The target was a histidine kinase from an unclassified Polaromonas, possibly a single domain of the protein.

Target sequence: MKKLLQVLVFGLAALSFNMTAMAAGEQGSAAEATALVKKAIAYIKANGREKAFAEFSNPNGPFRDRDLYMTTVDTEGKMLAHGVNPKLVGKSLIELKDIDGKYFVKEYVDLAKTKGNGWVDFKWPNPITKVVQQKSMYVEKMDDLVVGCGIYK

Starting minibinder sequence: SLLRRIEEKIEAARNMLRALYGDDVDDDLEVILRLTRDEDGVLYVDIYFRYEGEELQVARVRVDED

Predicted complex (target, then binder):
Amino acid sequence: MKKLLQVLVFGLAALSFNMTAMAAGEQGSAAEATALVKKAIAYIKANGREKAFAEFSNPNGPFRDRDLYMTTVDTEGKMLAHGVNPKLVGKSLIELKDIDGKYFVKEYVDLAKTKGNGWVDFKWPNPITKVVQQKSMYVEKMDDLVVGCGIYK
Amino acid sequence: SLLRRIEEKIEAARNMLRALYGDDVDDDLEVILRLTRDEDGVLYVDIYFRYEGEELQVARVRVDED
């Protein structure tokens, strides 16, 4: 008997034909992603990390909006909060590769550490379409945190 | 070369899933290949992973690409 993988969230509504046509209202913009990261950083400062990470990981919370969600790692690449897949929390992802072989966590952690903020492109499952798609993620460093939000293209 | 490109995408996606969900995901993971044609007539192999009844499209490989 395999462990439950939360596959129910994956495919409860998965009839294949809906995955190819996503309405424009479901896609977050680059400006919206950037704003959400800044909102998240302000929230950490006001409420502390424990409350913030719980809210970032809340699928019905104020940091979920259409296909926008938070990713937060420390500067070593350990996942601290994830708005779609809570099973990632606690994992060291610095050696994770996307389907094209890109070490995208290492890349956006390095970007945050050297430039303070910026955009990184990689491939990742879209929680709305259930397709691995091109994603651009804005990251910003705050102390030993890298706070990110991406958009799907 | 088509088979190689398909195998490379399958292996990359399998490694991603192992990193996320553990090594035992391989025992029950189904790989599904679907041949599809877009509006311009371009032929693809769409690659899906199915696990416990749920599907994720992990990649697409263009058939006539050399």
């Amino acid at each position: 008997m395999k462990k439950l993988l939360q596959v129910l969230v994956f495919g409860l509504a998965a009839l294949s034909f809906n995955m190819t046509a996503m309405a424009a209202g479901e896609q977050g913009s680059a400006a919206e992603a950037t704003a959400l990261v800044k909102k998240a950083i302000a929230y950490i400062k006001a409420n502390g990390r424990e409350k913030a990470f719980a809210e970032f990981s809340n699928p019905n919370g104020p940091f979920r909006d259409r296909d926008l969600y938070m990713t937060t790692v420390d500067t070593e690449g350990k996942m601290l909060a994830h708005g779609v897949n809570p099973k990632l929390v606690g994992k060291s992802l610095i050696e994770l590769k996307d389907i094209d072989g890109k070490y995208f966590v290492k890349e956006y952690v390095d970007l945050a550490k050297t430039k303070g903020n910026g955009w990184v492109d990689f491939k990742w499952p879209n929680p709305i379409t259930k397709v691995v798609q091109q994603k651009s993620m804005y990251v910003e460093k705050m102390d030993d945190l890298v706070v990110g939000c991406g958009i799907y293209k | 070369s088509l088979l190689r490109r398909i195998e490379e995408k399958i292996e990359a996606a399998r490694n991603m899933l192992r990193a996320l969900y553990g090594d035992d995901v391989d025992d029950d993971l189904e790989v599904i290949l679907r041949l599809t044609r877009d509006e311009d007539g371009v032929l693809y192999v769409d690659i899906y992973f199915r696990y416990e009844g749920e599907e994720l499209q992990v990649a697409r490989v263009r058939v006539d690409e050399d």

All structures and effects described here were computed by a prediction model, not measured, and real binding may differ.

The first candidate carried A19Y in the binder's first helix, where alanine only grazed target K91 and L96. The swap was predicted to boost binding, and the candidate became the parent. Y19 packed against target L93, E95 and L96 and hydrogen-bonded to the backbone of S92 and E95. The pose shifted, separating binder L20 from target W124 and binder V58 from target V132. The large ring probably compensated by covering loop surface that alanine could not reach.

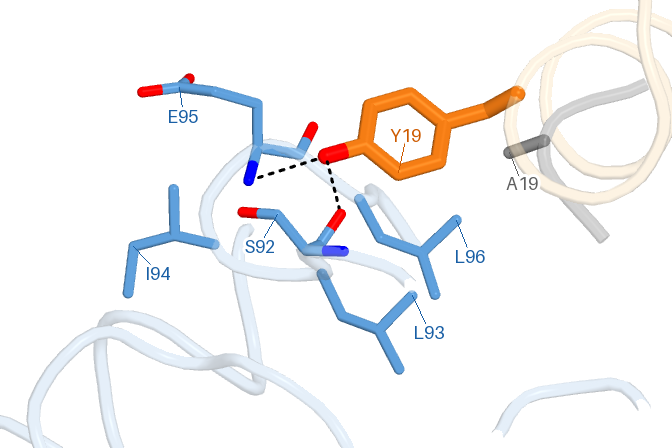
A19Y beside target S92, L93, I94, E95 and L96, with the old side chain in gray, the new one in orange and target residues in blue. Only one of the repeated predictions is pictured each time, with dashes for its possible hydrogen bonds; some don't hold up in repeat predictions, and the text doesn't count them.

Y51E changed a residue in the binder's second strand that had no stable contact with the target. Introducing it lowered predicted binding, and the parent was kept. E51 lay against target K3 and L5 and hydrogen-bonded to the backbone of L4 and L5, while binder Y19 and L20 gained packing on target S92 and W124, respectively. These additions do not explain the decline, although losing an aromatic side chain may have weakened the binder's own fold.

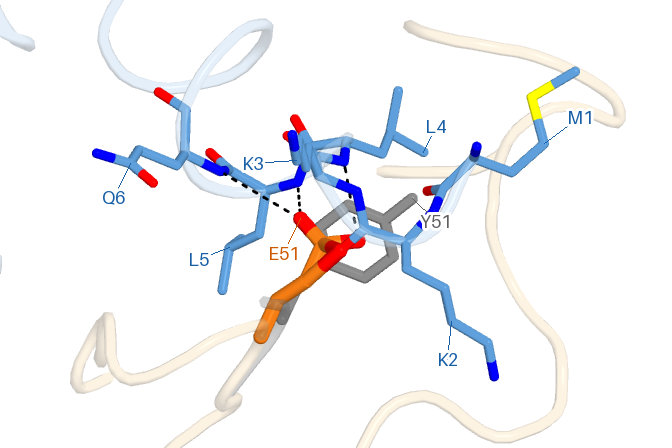
Y51E with target residues M1 through Q6.

L20M replaced a first-helix leucine that packed against target L88 and L96 and hydrogen-bonded through its backbone to K91. The swap made the binder stickier in the model and was carried forward. In a shifted pose, binder M20 and M16 both packed on target W124 and P125. Binder Y19 took over the backbone bond to target K91, giving up its bond to S92 and its contacts with E95. Flexible, unbranched methionine probably helped the helix settle against the nonpolar tryptophan and proline rings.

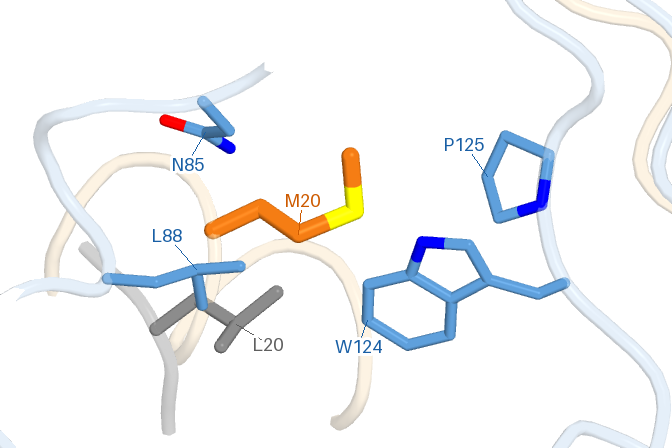
L20M near target N85, L88, W124 and P125, with the old binder overlaid on the new pose.

The next candidate combined A12P, M16F and L56V. In the parent's first helix, A12 rested on target I99 and M16 on W124 and P125, while L56, in its third strand, packed against target P125, K130, V131 and V132. Together the swaps were predicted to compromise binding severely, and none was kept. P12 still touched target I99 and F16 added L96 and I99, but V56 lost V132. The pose moved, breaking the salt bridge from binder K9 to target D100 and rearranging the contacts of binder Y19 and M20. Proline may have distorted the helix, but no swap was tested alone.

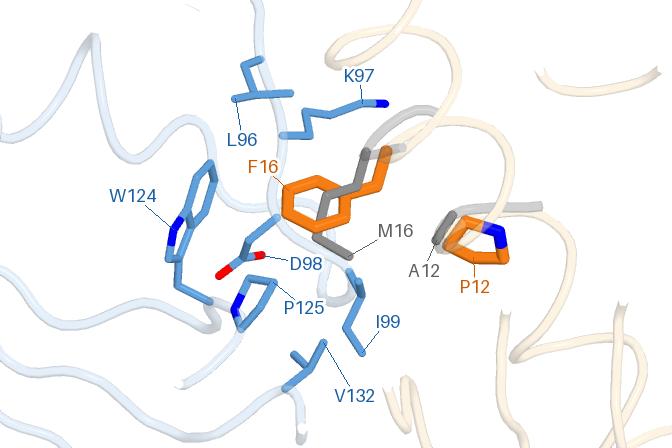
M16F and A12P with target L96, K97, D98, I99, W124, P125 and V132.

A59L enlarged a third-strand residue that lay at the edge of contact with target I99. Introducing leucine reduced predicted binding, so alanine stayed. L59 came no closer to a firm contact, and the interface offered no clear explanation for the loss.

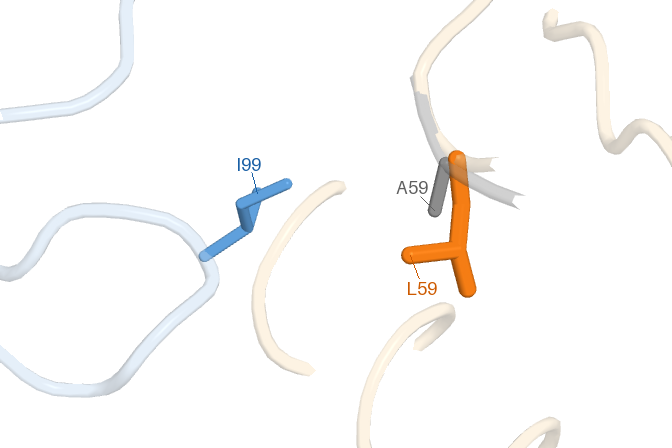
A59L beside target I99.

Y19M replaced the tyrosine that packed on target L93 and L96 and bonded through its backbone to K91. The modelled binder became less sticky, and the swap was dropped. M19 kept both leucine contacts but lost the hydrogen bond, while binder Y21 gained packing on target K87. Hydrophobic contact alone seemed insufficient here, perhaps because the rigid ring also helped position the helix.

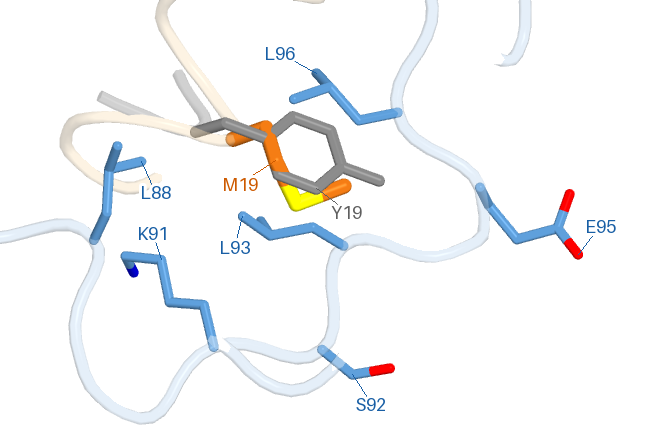
Y19M with target L88, K91, S92, L93, E95 and L96.

Q57M altered a third-strand residue that packed on target V131 and formed backbone-to-backbone hydrogen bonds with K130 and V132. The swap appeared neutral for predicted binding, and the parent was retained. M57 preserved all of these contacts, probably because pairing between strands depends mainly on backbone atoms.

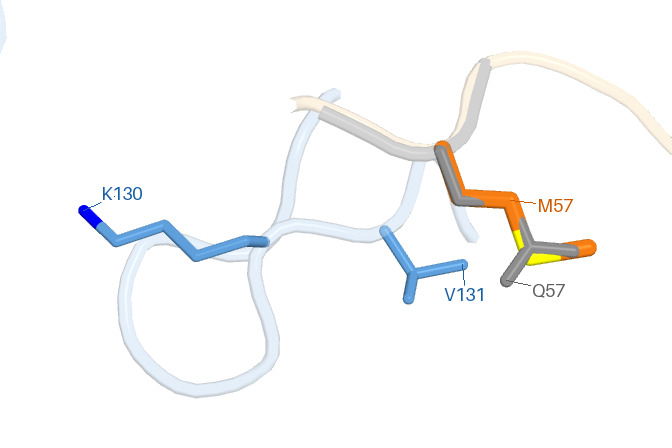
Q57M beside target K130 and V131, with the old binder overlaid on the new pose.

R18Q removed a positive charge from the first helix, where arginine only brushed target K91. Introducing it left predicted binding essentially intact, and it was not adopted. Q18 was equally peripheral, suggesting that the charge at this position mattered little.

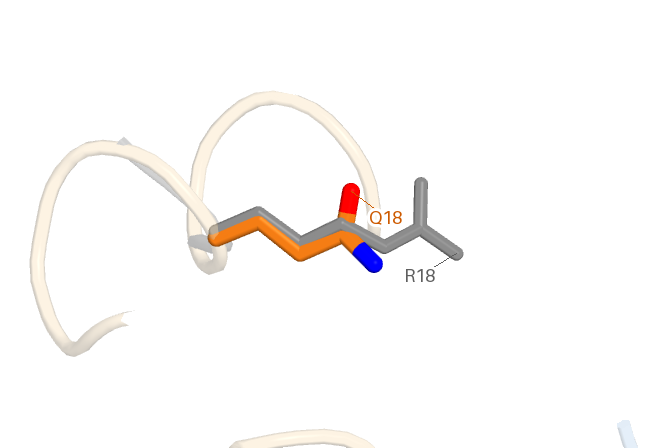
R18Q with the old binder overlaid on the new pose and no target residue near enough to draw.

G22L changed a glycine in the loop after the first helix, in marginal contact with target K91. The swap made the binder less sticky in the prediction and was discarded. The pose shifted, but L22 gained no firm contact. Glycine can adopt backbone angles that are unfavorable for leucine, and the turn may have needed that freedom.

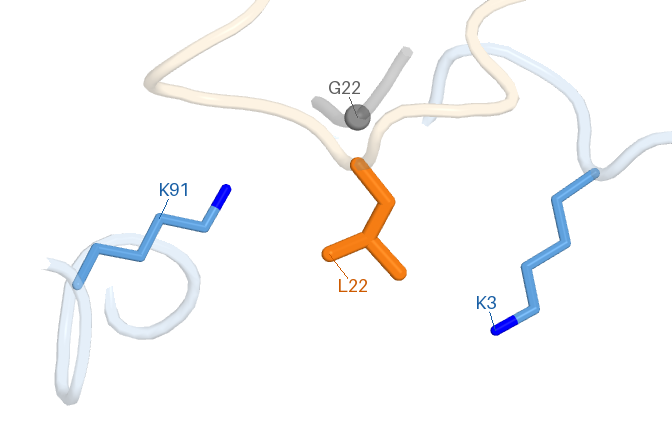
G22L near target K3 and K91, with the old binder overlaid on the new pose.

Y19H put a smaller, more polar ring in place of the tyrosine that engaged target K91, L93 and L96. It was predicted to compromise binding, and the parent stood. H19 still packed on both leucines but lost the backbone bond to K91. In the shifted pose, binder M20 reached target L88 and binder Y21 reached K87. Histidine was probably too small or polar to seat the helix as tyrosine did.

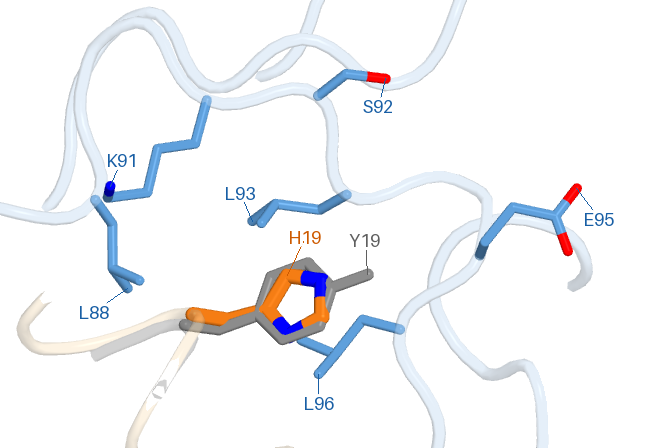
Y19H with target L88, K91, S92, L93, E95 and L96.

Y19I exchanged the same tyrosine, which spanned target L93 and L96, for a branched aliphatic residue. Introducing it lowered computed binding, so it was not kept. I19 retained only target L96, and as the pose moved, binder M20 traded target P125 for L88. Isoleucine apparently lacked the reach to cover both leucines.

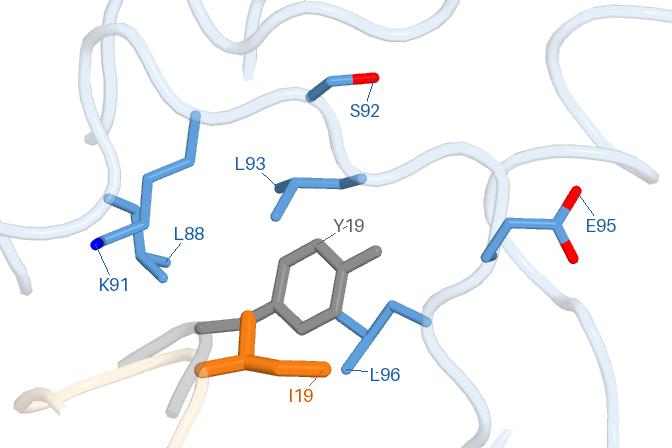
Y19I with target L88, K91, S92, L93, E95 and L96.

Another candidate paired A13S with Y19A in the first helix, where A13 skimmed target I99 and Y19 engaged K91, L93 and L96. The pair rendered the modelled binder less sticky and was set aside. The pose shifted, and S13 remained marginal. A19 kept the backbone bond to target K91 and the packing on L96 but lost L93. This suggested that the bond could not substitute for the ring, although an effect of A13S could not be excluded.

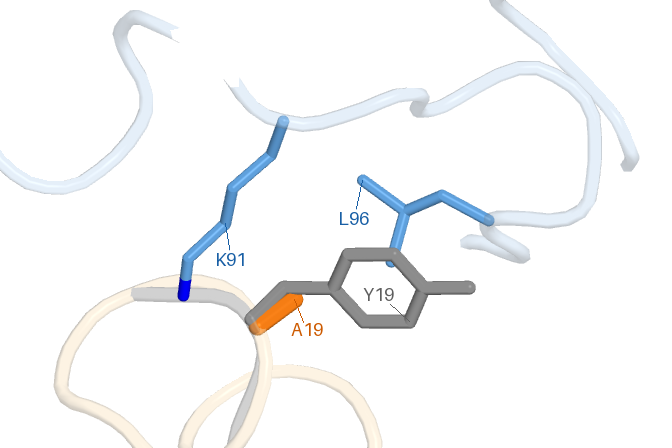
Y19A near target K91 and L96, with the old binder overlaid on the new pose.

Y19N placed a short amide at the position that contacted target K91, L93 and L96. The predicted loss of binding was large, and tyrosine was retained. The pose shifted, and N19 touched only L96. Asparagine is polar and a poor helix former, which probably made it especially unsuited to a helical position facing leucines.

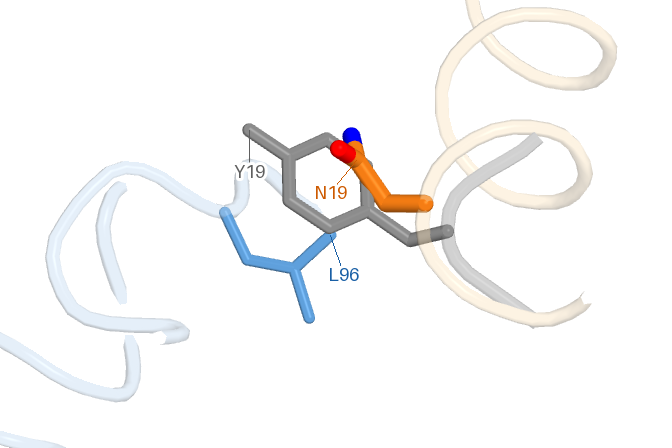
Y19N beside target L96, with the old binder overlaid on the new pose.

K9N replaced the first-helix lysine that formed a salt bridge with target D100. Introducing it weakened predicted binding, and the parent was unchanged. N9 made no lasting contact, and the pose moved. The short, neutral side chain probably had neither the reach nor the charge to hold the aspartate.

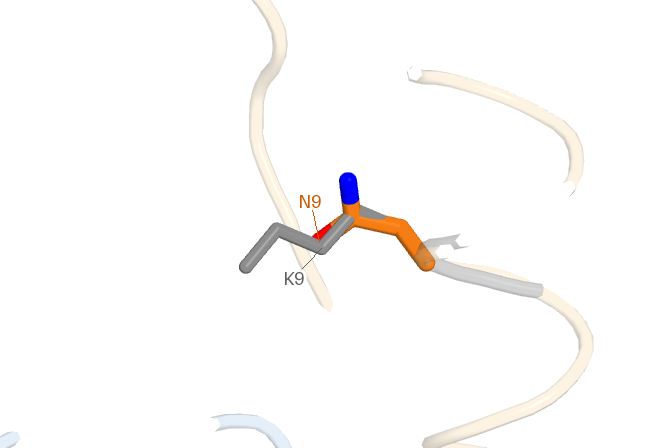
K9N with the old binder overlaid on the new pose and no target residue near enough to draw.

Y21E and Q57R were tested together. Y21, at the end of the first helix, only grazed target N85 and K87, while Q57 paired with the backbone of target K130 and V132 and packed on V131. The combination made the binder stickier in the model and became the parent. E21 formed a salt bridge with target K87, and R57 kept the existing strand contacts. The new charge pair was a plausible source of the gain, but neither swap was isolated.

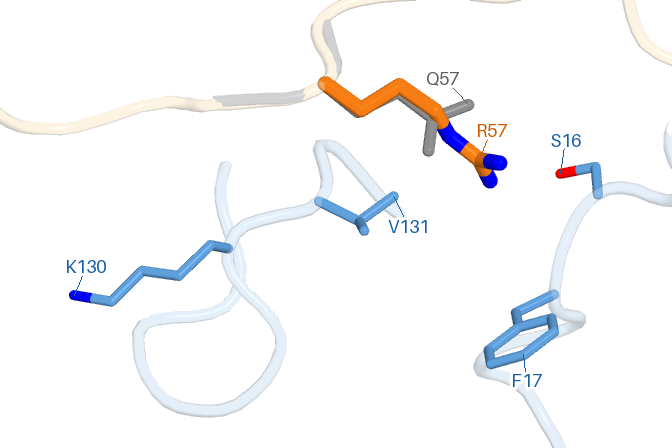
Q57R with target S16, F17, K130 and V131, with the old binder overlaid on the new pose.

A further candidate combined I6V, A13G and L17M in the first helix. I6 and L17 had no stable target contact, and A13 lay just within reach of target I99. The swaps were predicted to boost binding, and all were carried forward. None created a new contact, and in the shifted pose binder V58 lost its packing on target V132. The contacts did not explain the gain, which may have reflected how the helix sat within the binder.

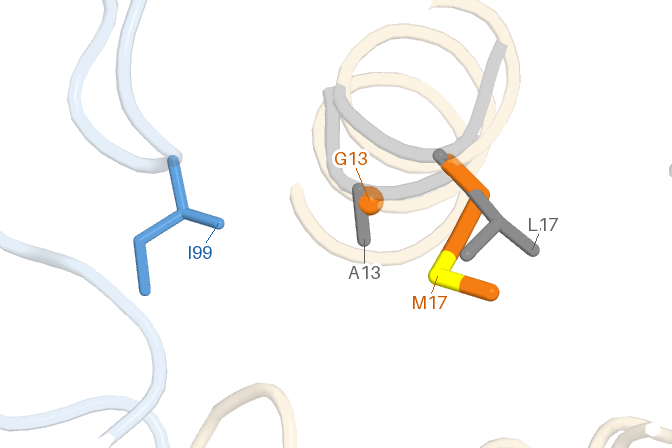
A13G and L17M near target I99.

This candidate was the best overall, carrying I6V, A13G, L17M, A19Y, L20M, Y21E and Q57R. It was predicted to bind far better than the starting design, and its interface was modelled with confidence.

Final minibinder sequence: SLLRRVEEKIEAGRNMMRYMEGDDVDDDLEVILRLTRDEDGVLYVDIYFRYEGEELRVARVRVDED

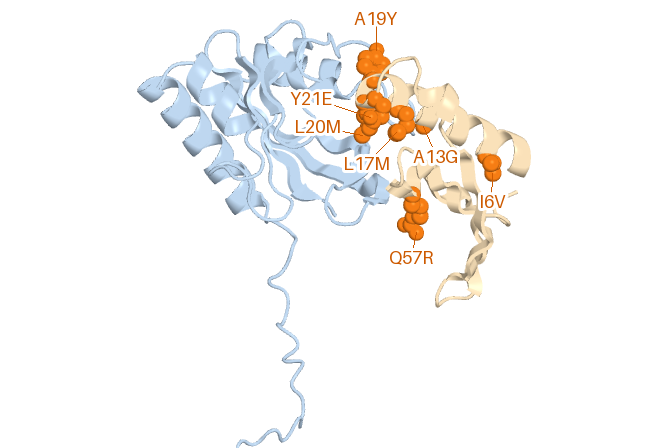
The final complex, with the target in pale blue, the binder in pale orange and the side chains that differ from the start as orange spheres.

Overall, the predictions favored a binder that met this target with a nonpolar helix face and an adjoining strand. On the helix, tyrosine at position 19 covered target L93 and L96, bonded through its backbone to K91 and outperformed every alternative tested. Flexible methionines at 16 and 20 lay on target W124 and P125, and A12 rested on target I99. Complementary charges flanked this face, with binder K9 pairing with target D100 and binder E21 with target K87. On the strand, L56 packed against target P125 and K130 through V132, while position 57 supplied backbone pairing and accepted glutamine, methionine or arginine.

The predictions disfavored smaller or nonaromatic residues at binder position 19, especially asparagine, as well as asparagine at 9, leucine at 22 or 59, glutamate at 51 and the combination of A12P, M16F and L56V. Added contacts did not reliably improve predicted binding, so the models favored preserving the tyrosine, the nonpolar packing and the charge pairs over simply enlarging the interface.